A nanobody against a YafQ family toxin, one replacement at a time

The surface that this nanobody covered was made mostly of helices, with a strand and the amino-terminal loop alongside. It combined leucines and aromatic side chains with lysines and other polar groups, and belonged to a YafQ family toxin of a type II toxin-antitoxin system from Bacteroidota.

Target sequence: MYRLEYTTNFKKDLKTCKKRGLELHLLQRVIDILQETGTLPNQYRPHKLSGKFEGLWECHIKSDWLLIWQQNDTELVLIMTDTGTHADLY

Starting nanobody: EVQLVESGGGLVQPGGSLTLSCAASGFTFSSKPMAWYRQAPGKKRELVAGISILDVPKYMDSVKGRFTISRDNAKNSVYLQMNSLRAEDTAVYYCATESWPRGRSTYVWGQGTLVTVSS

Predicted structure:
């Protein structure tokens, strides 16, 4: 099981998601799966980012809803950094 | 230091309602998940309800539909609305937050508040 940490930016993104009426229980489900095993089913399309965001992971909560996090498998830590639509994040 | 203070317990008839409150201090409340646990005499302490920093609740099966957990980050408080109370809900109720690192069943929690459901 992983320790969860949340950045200040992630908390700002949560407020935006809540204001838009996004179903936060879907995001919570993905975070719960990550916390338990450190992996996601293929339906969420998890992948590593490169370049500017090298070392971060991204997945799809839904088709236009992204989650970005940092994962340390040695220390068993997950750091939630960003969430929102593709337009919000890029 | 971290303090959790429960209130709102009491004696209630079956089918009645109570609202439990928990005032928290000594940590960044909005950054921590919060939970209610209960312990009946001779039994292990059990998770009743939890609420994440996303405000997403979870409940043990026997209380789903009857209990509602909520939090108010402006008041550093978490609440448990208990409806349709039954005799088996009689217990000391504890407000809690999880300690780190994970993998140990270690919680910071208060002194508890007694709920008695009796006909």
């Amino acid at each position: 099981m992983y320790r969860l940490e949340y950045t200040t930016n992630f908390k700002k993104d949560l407020k935006t998601c809540k204001k838009r009426g996004l179903e936060l229980h879907l995001l919570q489900r993905v975070i719960d799966i990550l916390q338990e095993t450190g992996t996601l089913p293929n339906q969420y399309r998890p992948h590593k980012l490169s370049g500017k965001f090298e070392g971060l992971w991204e997945c799809h909560i839904k088709s236009d809803w992204l989650l970005i996090w940092q994962q340390n498998d040695t220390e068993l830590v997950l750091i939630m950094t960003d969430t929102g639509t593709h337009a919000d994040l890029y | 230091e971290v303090q959790l203070v429960e209130s709102g317990g009491g004696l209630v008839q079956p089918g009645g309602s109570l609202t439990l409150s928990c005032a928290a201090s000594g940590f960044t409340f909005s950054s921590k998940p919060m939970a209610w646990y209960r312990q009946a005499p001779g039994k292990k302490r059990e998770l009743v309800a939890g609420i994440s920093i996303l405000d997403v609740p979870k409940y043990m099966d026997s209380v789903k539909g009857r209990f509602t957990i909520s939090r108010d980050n402006a008041k550093n408080s978490v609440y448990l609305q208990m409806n349709s109370l039954r005799a088996e809900d009689t217990a000391v109720y504890y407000c809690a937050t999880e300690s780190w690192p994970r993998g140990r069943s270690t919680y910071v929690w208060g002194q508890g508040t007694l709920v008695t459901v009796s006909s």

Nothing was measured experimentally; all structures and binding effects were computational predictions. Residues were numbered sequentially along each chain, without an antibody scheme.

At the start, the binder's CDR2 loop lay against the target's helices, where its Asp55 formed a salt bridge with target Lys18. CDR1 reached target Lys11, and CDR3 met target Arg3. Each mutant was made from the running best, initially this starting design.

The first mutant, I53Q, replaced a CDR2 isoleucine that rested on target Tyr6. As modeled, it appeared to impair binding severely. No reliable pose emerged, but a polar amide was probably a poor partner for the aromatic ring.

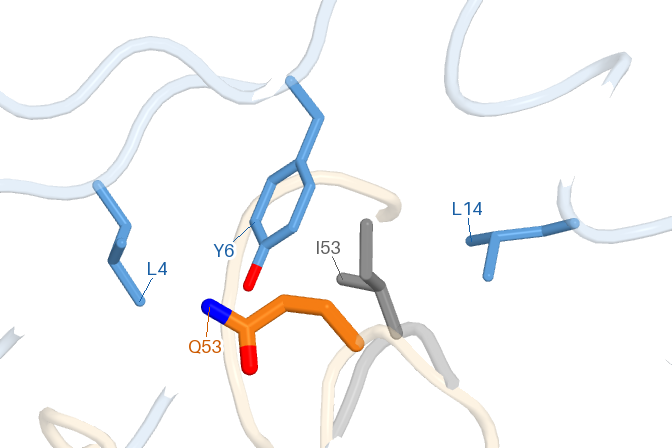
I53Q is shown near target Leu4, Tyr6 and Leu14, with the old side chain gray, the new one orange and target residues blue. Here and below, any dashes link polar atoms that lie close in one sampled model; the text follows the consensus of the predictions, so the two can differ.

S52M removed a CDR2 serine that hydrogen-bonded to target Gln28. Its predicted affinity was far lower than that of the running best. The complex could not be placed with confidence; losing the hydroxyl and adding bulk may both have hurt.

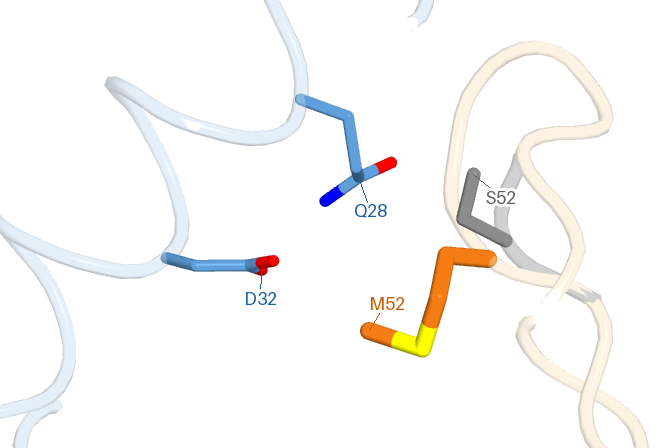
S52M is laid onto the earlier design's pose, beside target Gln28 and Asp32.

V56E put a charge where the binder's valine touched target Leu24, His25 and Gln28. Taken alone, this mutant was predicted to bind much less tightly. Its geometry remained uncertain, though a carboxylate would plausibly resist giving up water to lie against leucine.

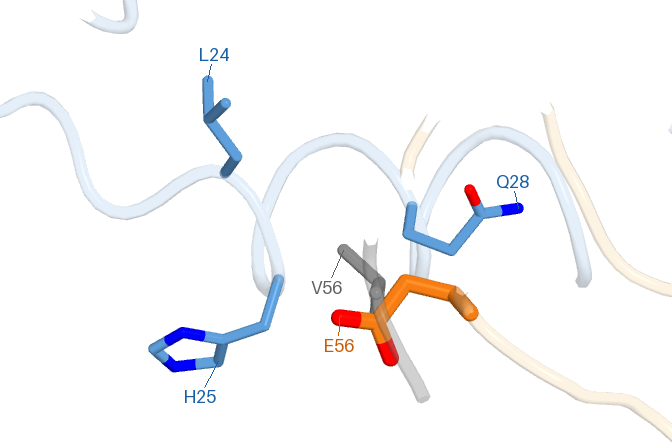
V56E is shown with target Leu24, His25 and Gln28.

S30D changed a CDR1 serine that had no lasting contact with the target. Here, computed binding improved greatly, and the mutant became the running best. Asp30 formed a salt bridge with target Lys11, while binder Ile53 gained a contact with target Leu14. Pairing a previously idle position with a nearby positive charge was the likely benefit.

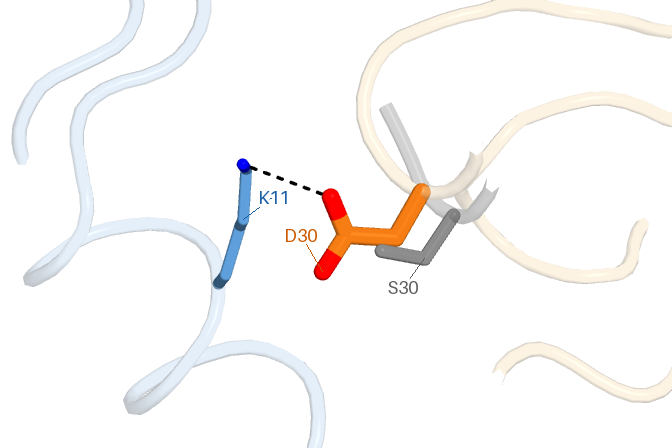
S30D is shown with target Lys11.

L54M altered the CDR2 leucine nestled among target Leu14, Leu27, Gln28 and Ile31. The model expected binding to fall sharply. Methionine reached the same residues, so the contacts alone did not explain the loss. Perhaps its flexible, unbranched chain fitted less snugly.

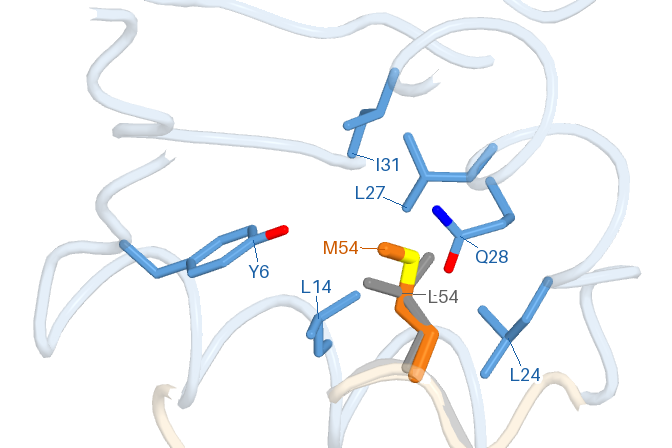
L54M is shown among target Tyr6, Leu14, Leu24, Leu27, Gln28 and Ile31.

V56Y brought a large ring to the valine's place against target Leu24, His25 and Gln28. The modeled complex seemed far more loosely bound. No dependable pose was found, and the ring may simply have been too big for the site.

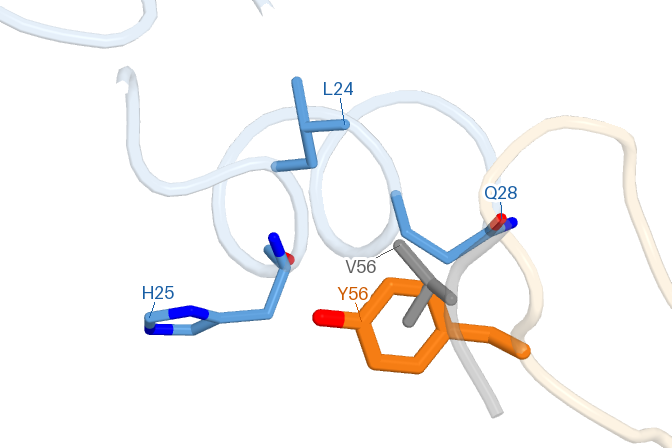
V56Y is shown with target Leu24, His25 and Gln28.

S52Q exchanged the serine bonded to target Gln28 for a longer polar residue. In the model, this appeared to weaken binding greatly. The pose was unresolved, but since glutamine can also form hydrogen bonds, the result suggested that serine's small size mattered, as it had with methionine.

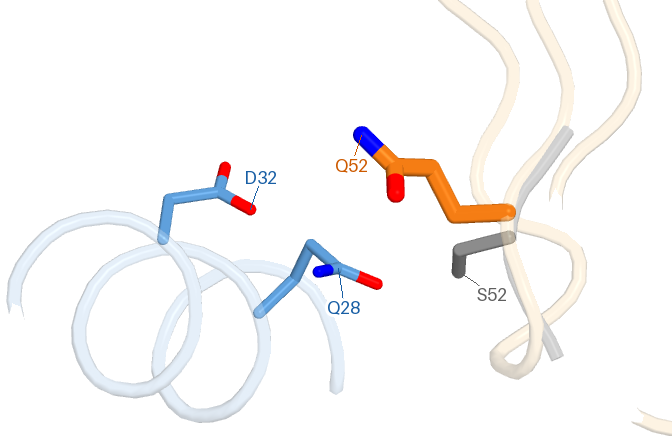
S52Q is shown with target Gln28 and Asp32.

I53V trimmed one carbon from the isoleucine, which by then touched target Tyr6 and Leu14. Predicted affinity was higher, and I53V joined S30D in the running best. Valine kept the Tyr6 contact and gave up Leu14, which did not account for the gain. A smaller side chain that stayed nonpolar may have let the loop settle more comfortably.

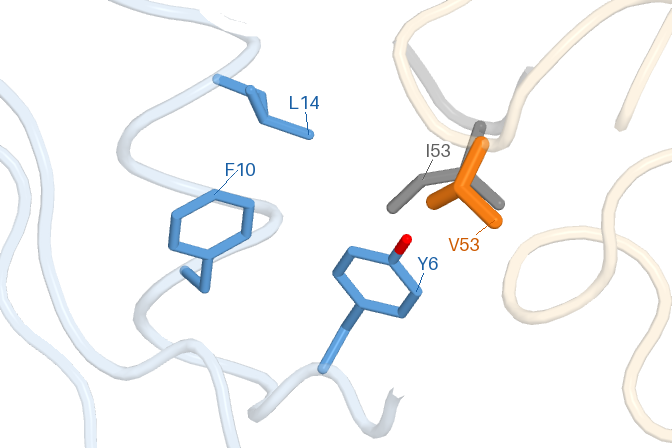
I53V is shown with target Tyr6, Phe10 and Leu14.

L54G stripped away the side chain that met target Leu14, Leu27, Gln28 and Ile31. This mutant was expected to bind far less tightly than the running best. It gave no trustworthy pose; glycine presumably left the hydrophobic patch uncovered and made the loop floppier.

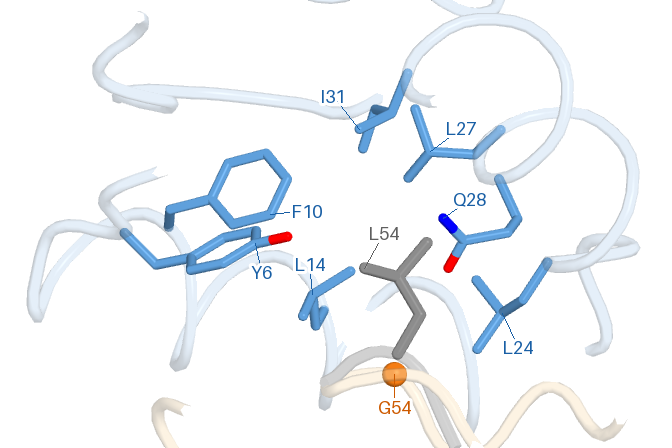
L54G is laid onto the earlier design's pose, among target Tyr6, Phe10, Leu14, Leu24, Leu27, Gln28 and Ile31.

D30Q substituted a neutral amide for the aspartate that lay against target Lys11 in a salt bridge. Predicted binding suffered badly. Gln30 only grazed the lysine, supporting the inference that negative charge was what made this position useful.

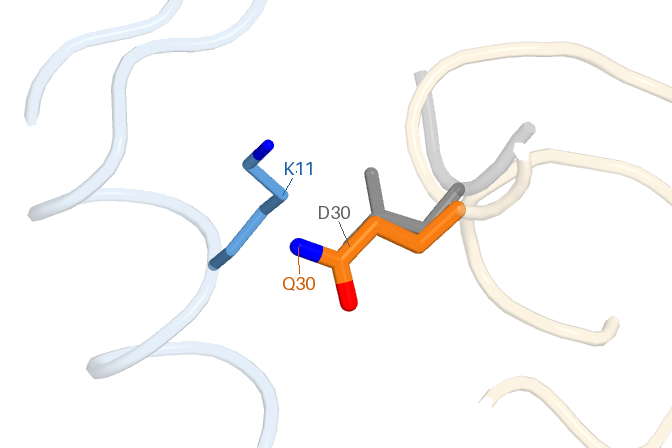
D30Q is shown with target Lys11.

V56H placed an imidazole where valine contacted target Leu24, His25 and Gln28. The model expected a steep drop in binding. Histidine retained His25 and Gln28 but lost Leu24, and the binder shifted on the target. Together with glutamate and tyrosine, it pointed to a site suited to a compact nonpolar residue.

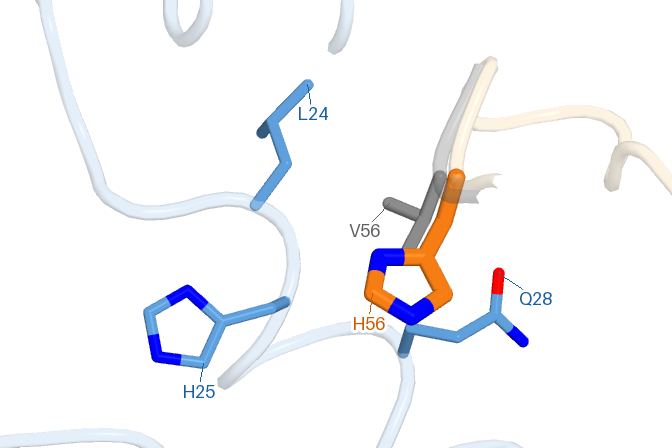
V56H is shown with target Leu24, His25 and Gln28.

W100K replaced the CDR3 tryptophan that leaned on target Tyr2 and Arg3. The computed complex seemed more loosely bound. Lysine scarcely reached Arg3, probably because it lacked the ring's broad surface and shared the arginine's charge.

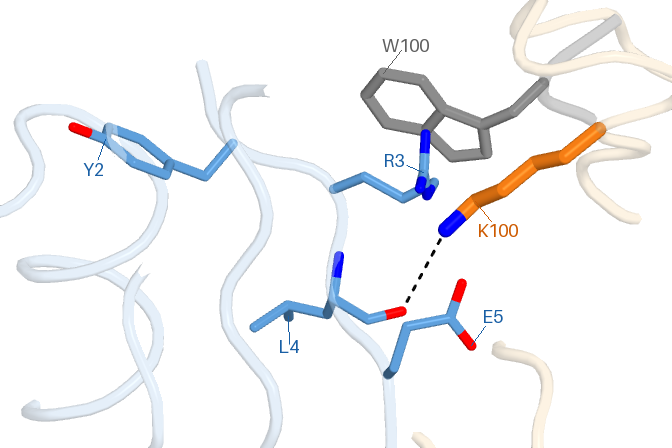
W100K is shown with target Tyr2, Arg3, Leu4 and Glu5.

W100D put the opposite charge in place of that tryptophan beside target Tyr2 and Arg3. As modeled, it appeared to impair binding. Aspartate made no persistent target contact. With both charges disfavored, lost ring packing was the simpler explanation.

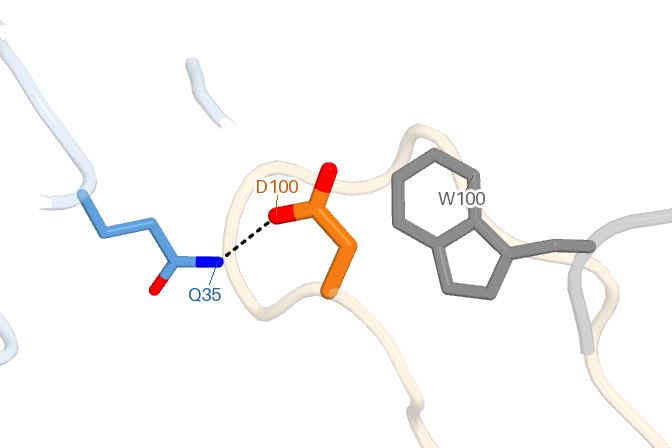
W100D is shown with target Gln35, with the old binder laid onto the new pose.

S31E changed the CDR1 serine that hydrogen-bonded to target Lys11. Predicted affinity was about the same, and the running best kept its serine. Glu31 lay along Lys11 and formed a salt bridge, but binder Asp30 lost its packing there. The two acids may have competed for one lysine, trading one contact for another.

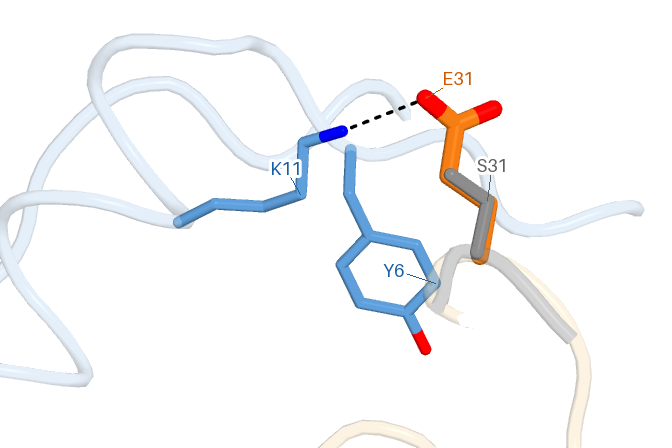
S31E is shown with target Tyr6 and Lys11.

S105R lengthened a CDR3 residue that had no stable contact with the target. The mutant was predicted to bind more tightly, and it became the running best. Arg105 settled against target Met1, which binder Trp100 now also touched. The gain seemed to come from wider packing, since no new salt bridge appeared.

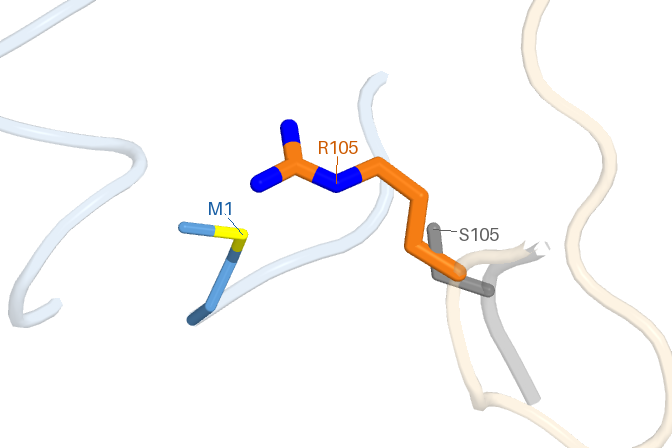
S105R is shown with target Met1.

L54F introduced an aromatic ring where leucine met target Leu14, Leu27, Gln28 and Ile31. Computed binding suffered heavily. Phenylalanine kept those partners and added target Tyr6 and Phe10, while binder Trp100 lost target Met1. The larger ring may have strained the fit elsewhere, a reminder that touching more residues need not help.

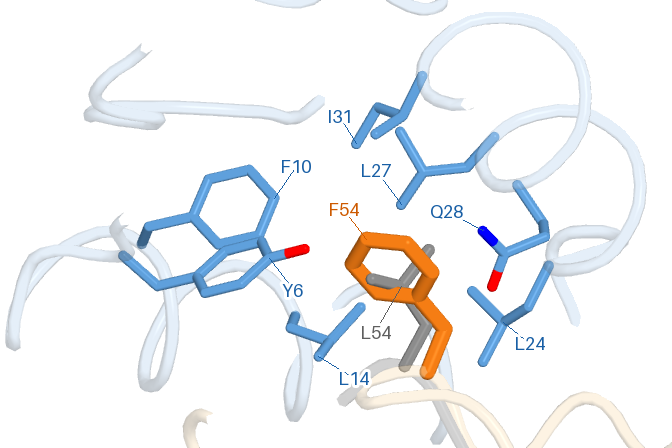
L54F is shown among target Tyr6, Phe10, Leu14, Leu24, Leu27, Gln28 and Ile31.

The best design overall was S30D/I53V/S105R. It had a confidently modeled interface and was predicted to bind far better than the start.

Final nanobody: EVQLVESGGGLVQPGGSLTLSCAASGFTFDSKPMAWYRQAPGKKRELVAGISVLDVPKYMDSVKGRFTISRDNAKNSVYLQMNSLRAEDTAVYYCATESWPRGRRTYVWGQGTLVTVSS

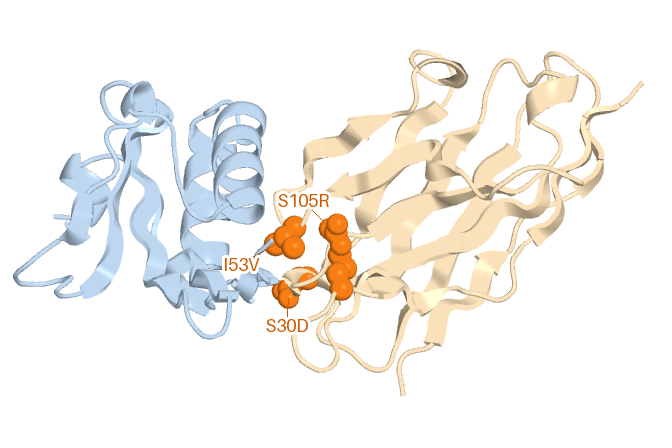
The whole final complex is shown with the target pale blue, the binder pale orange and the side chains of S30D/I53V/S105R as orange spheres.

For this target, the predictions favored a closely fitted CDR2: small Ser52 bonded to target Gln28, Val53 on target Tyr6, Leu54 in the hydrophobic patch between the helices, and compact Val56 beside target Leu24. Binder Asp55 kept its salt bridge to target Lys18, although it was never varied. Around this core, they favored an acid at binder position 30 facing target Lys11, with serine sufficient at 31, and the large surfaces of Trp100 and Arg105 against the target's amino terminus. They argued against longer side chains at 52, a polar one at 53, glycine, methionine or phenylalanine at 54, charge or rings at 56, neutralizing position 30, and exchanging the ring at 100 for a charge.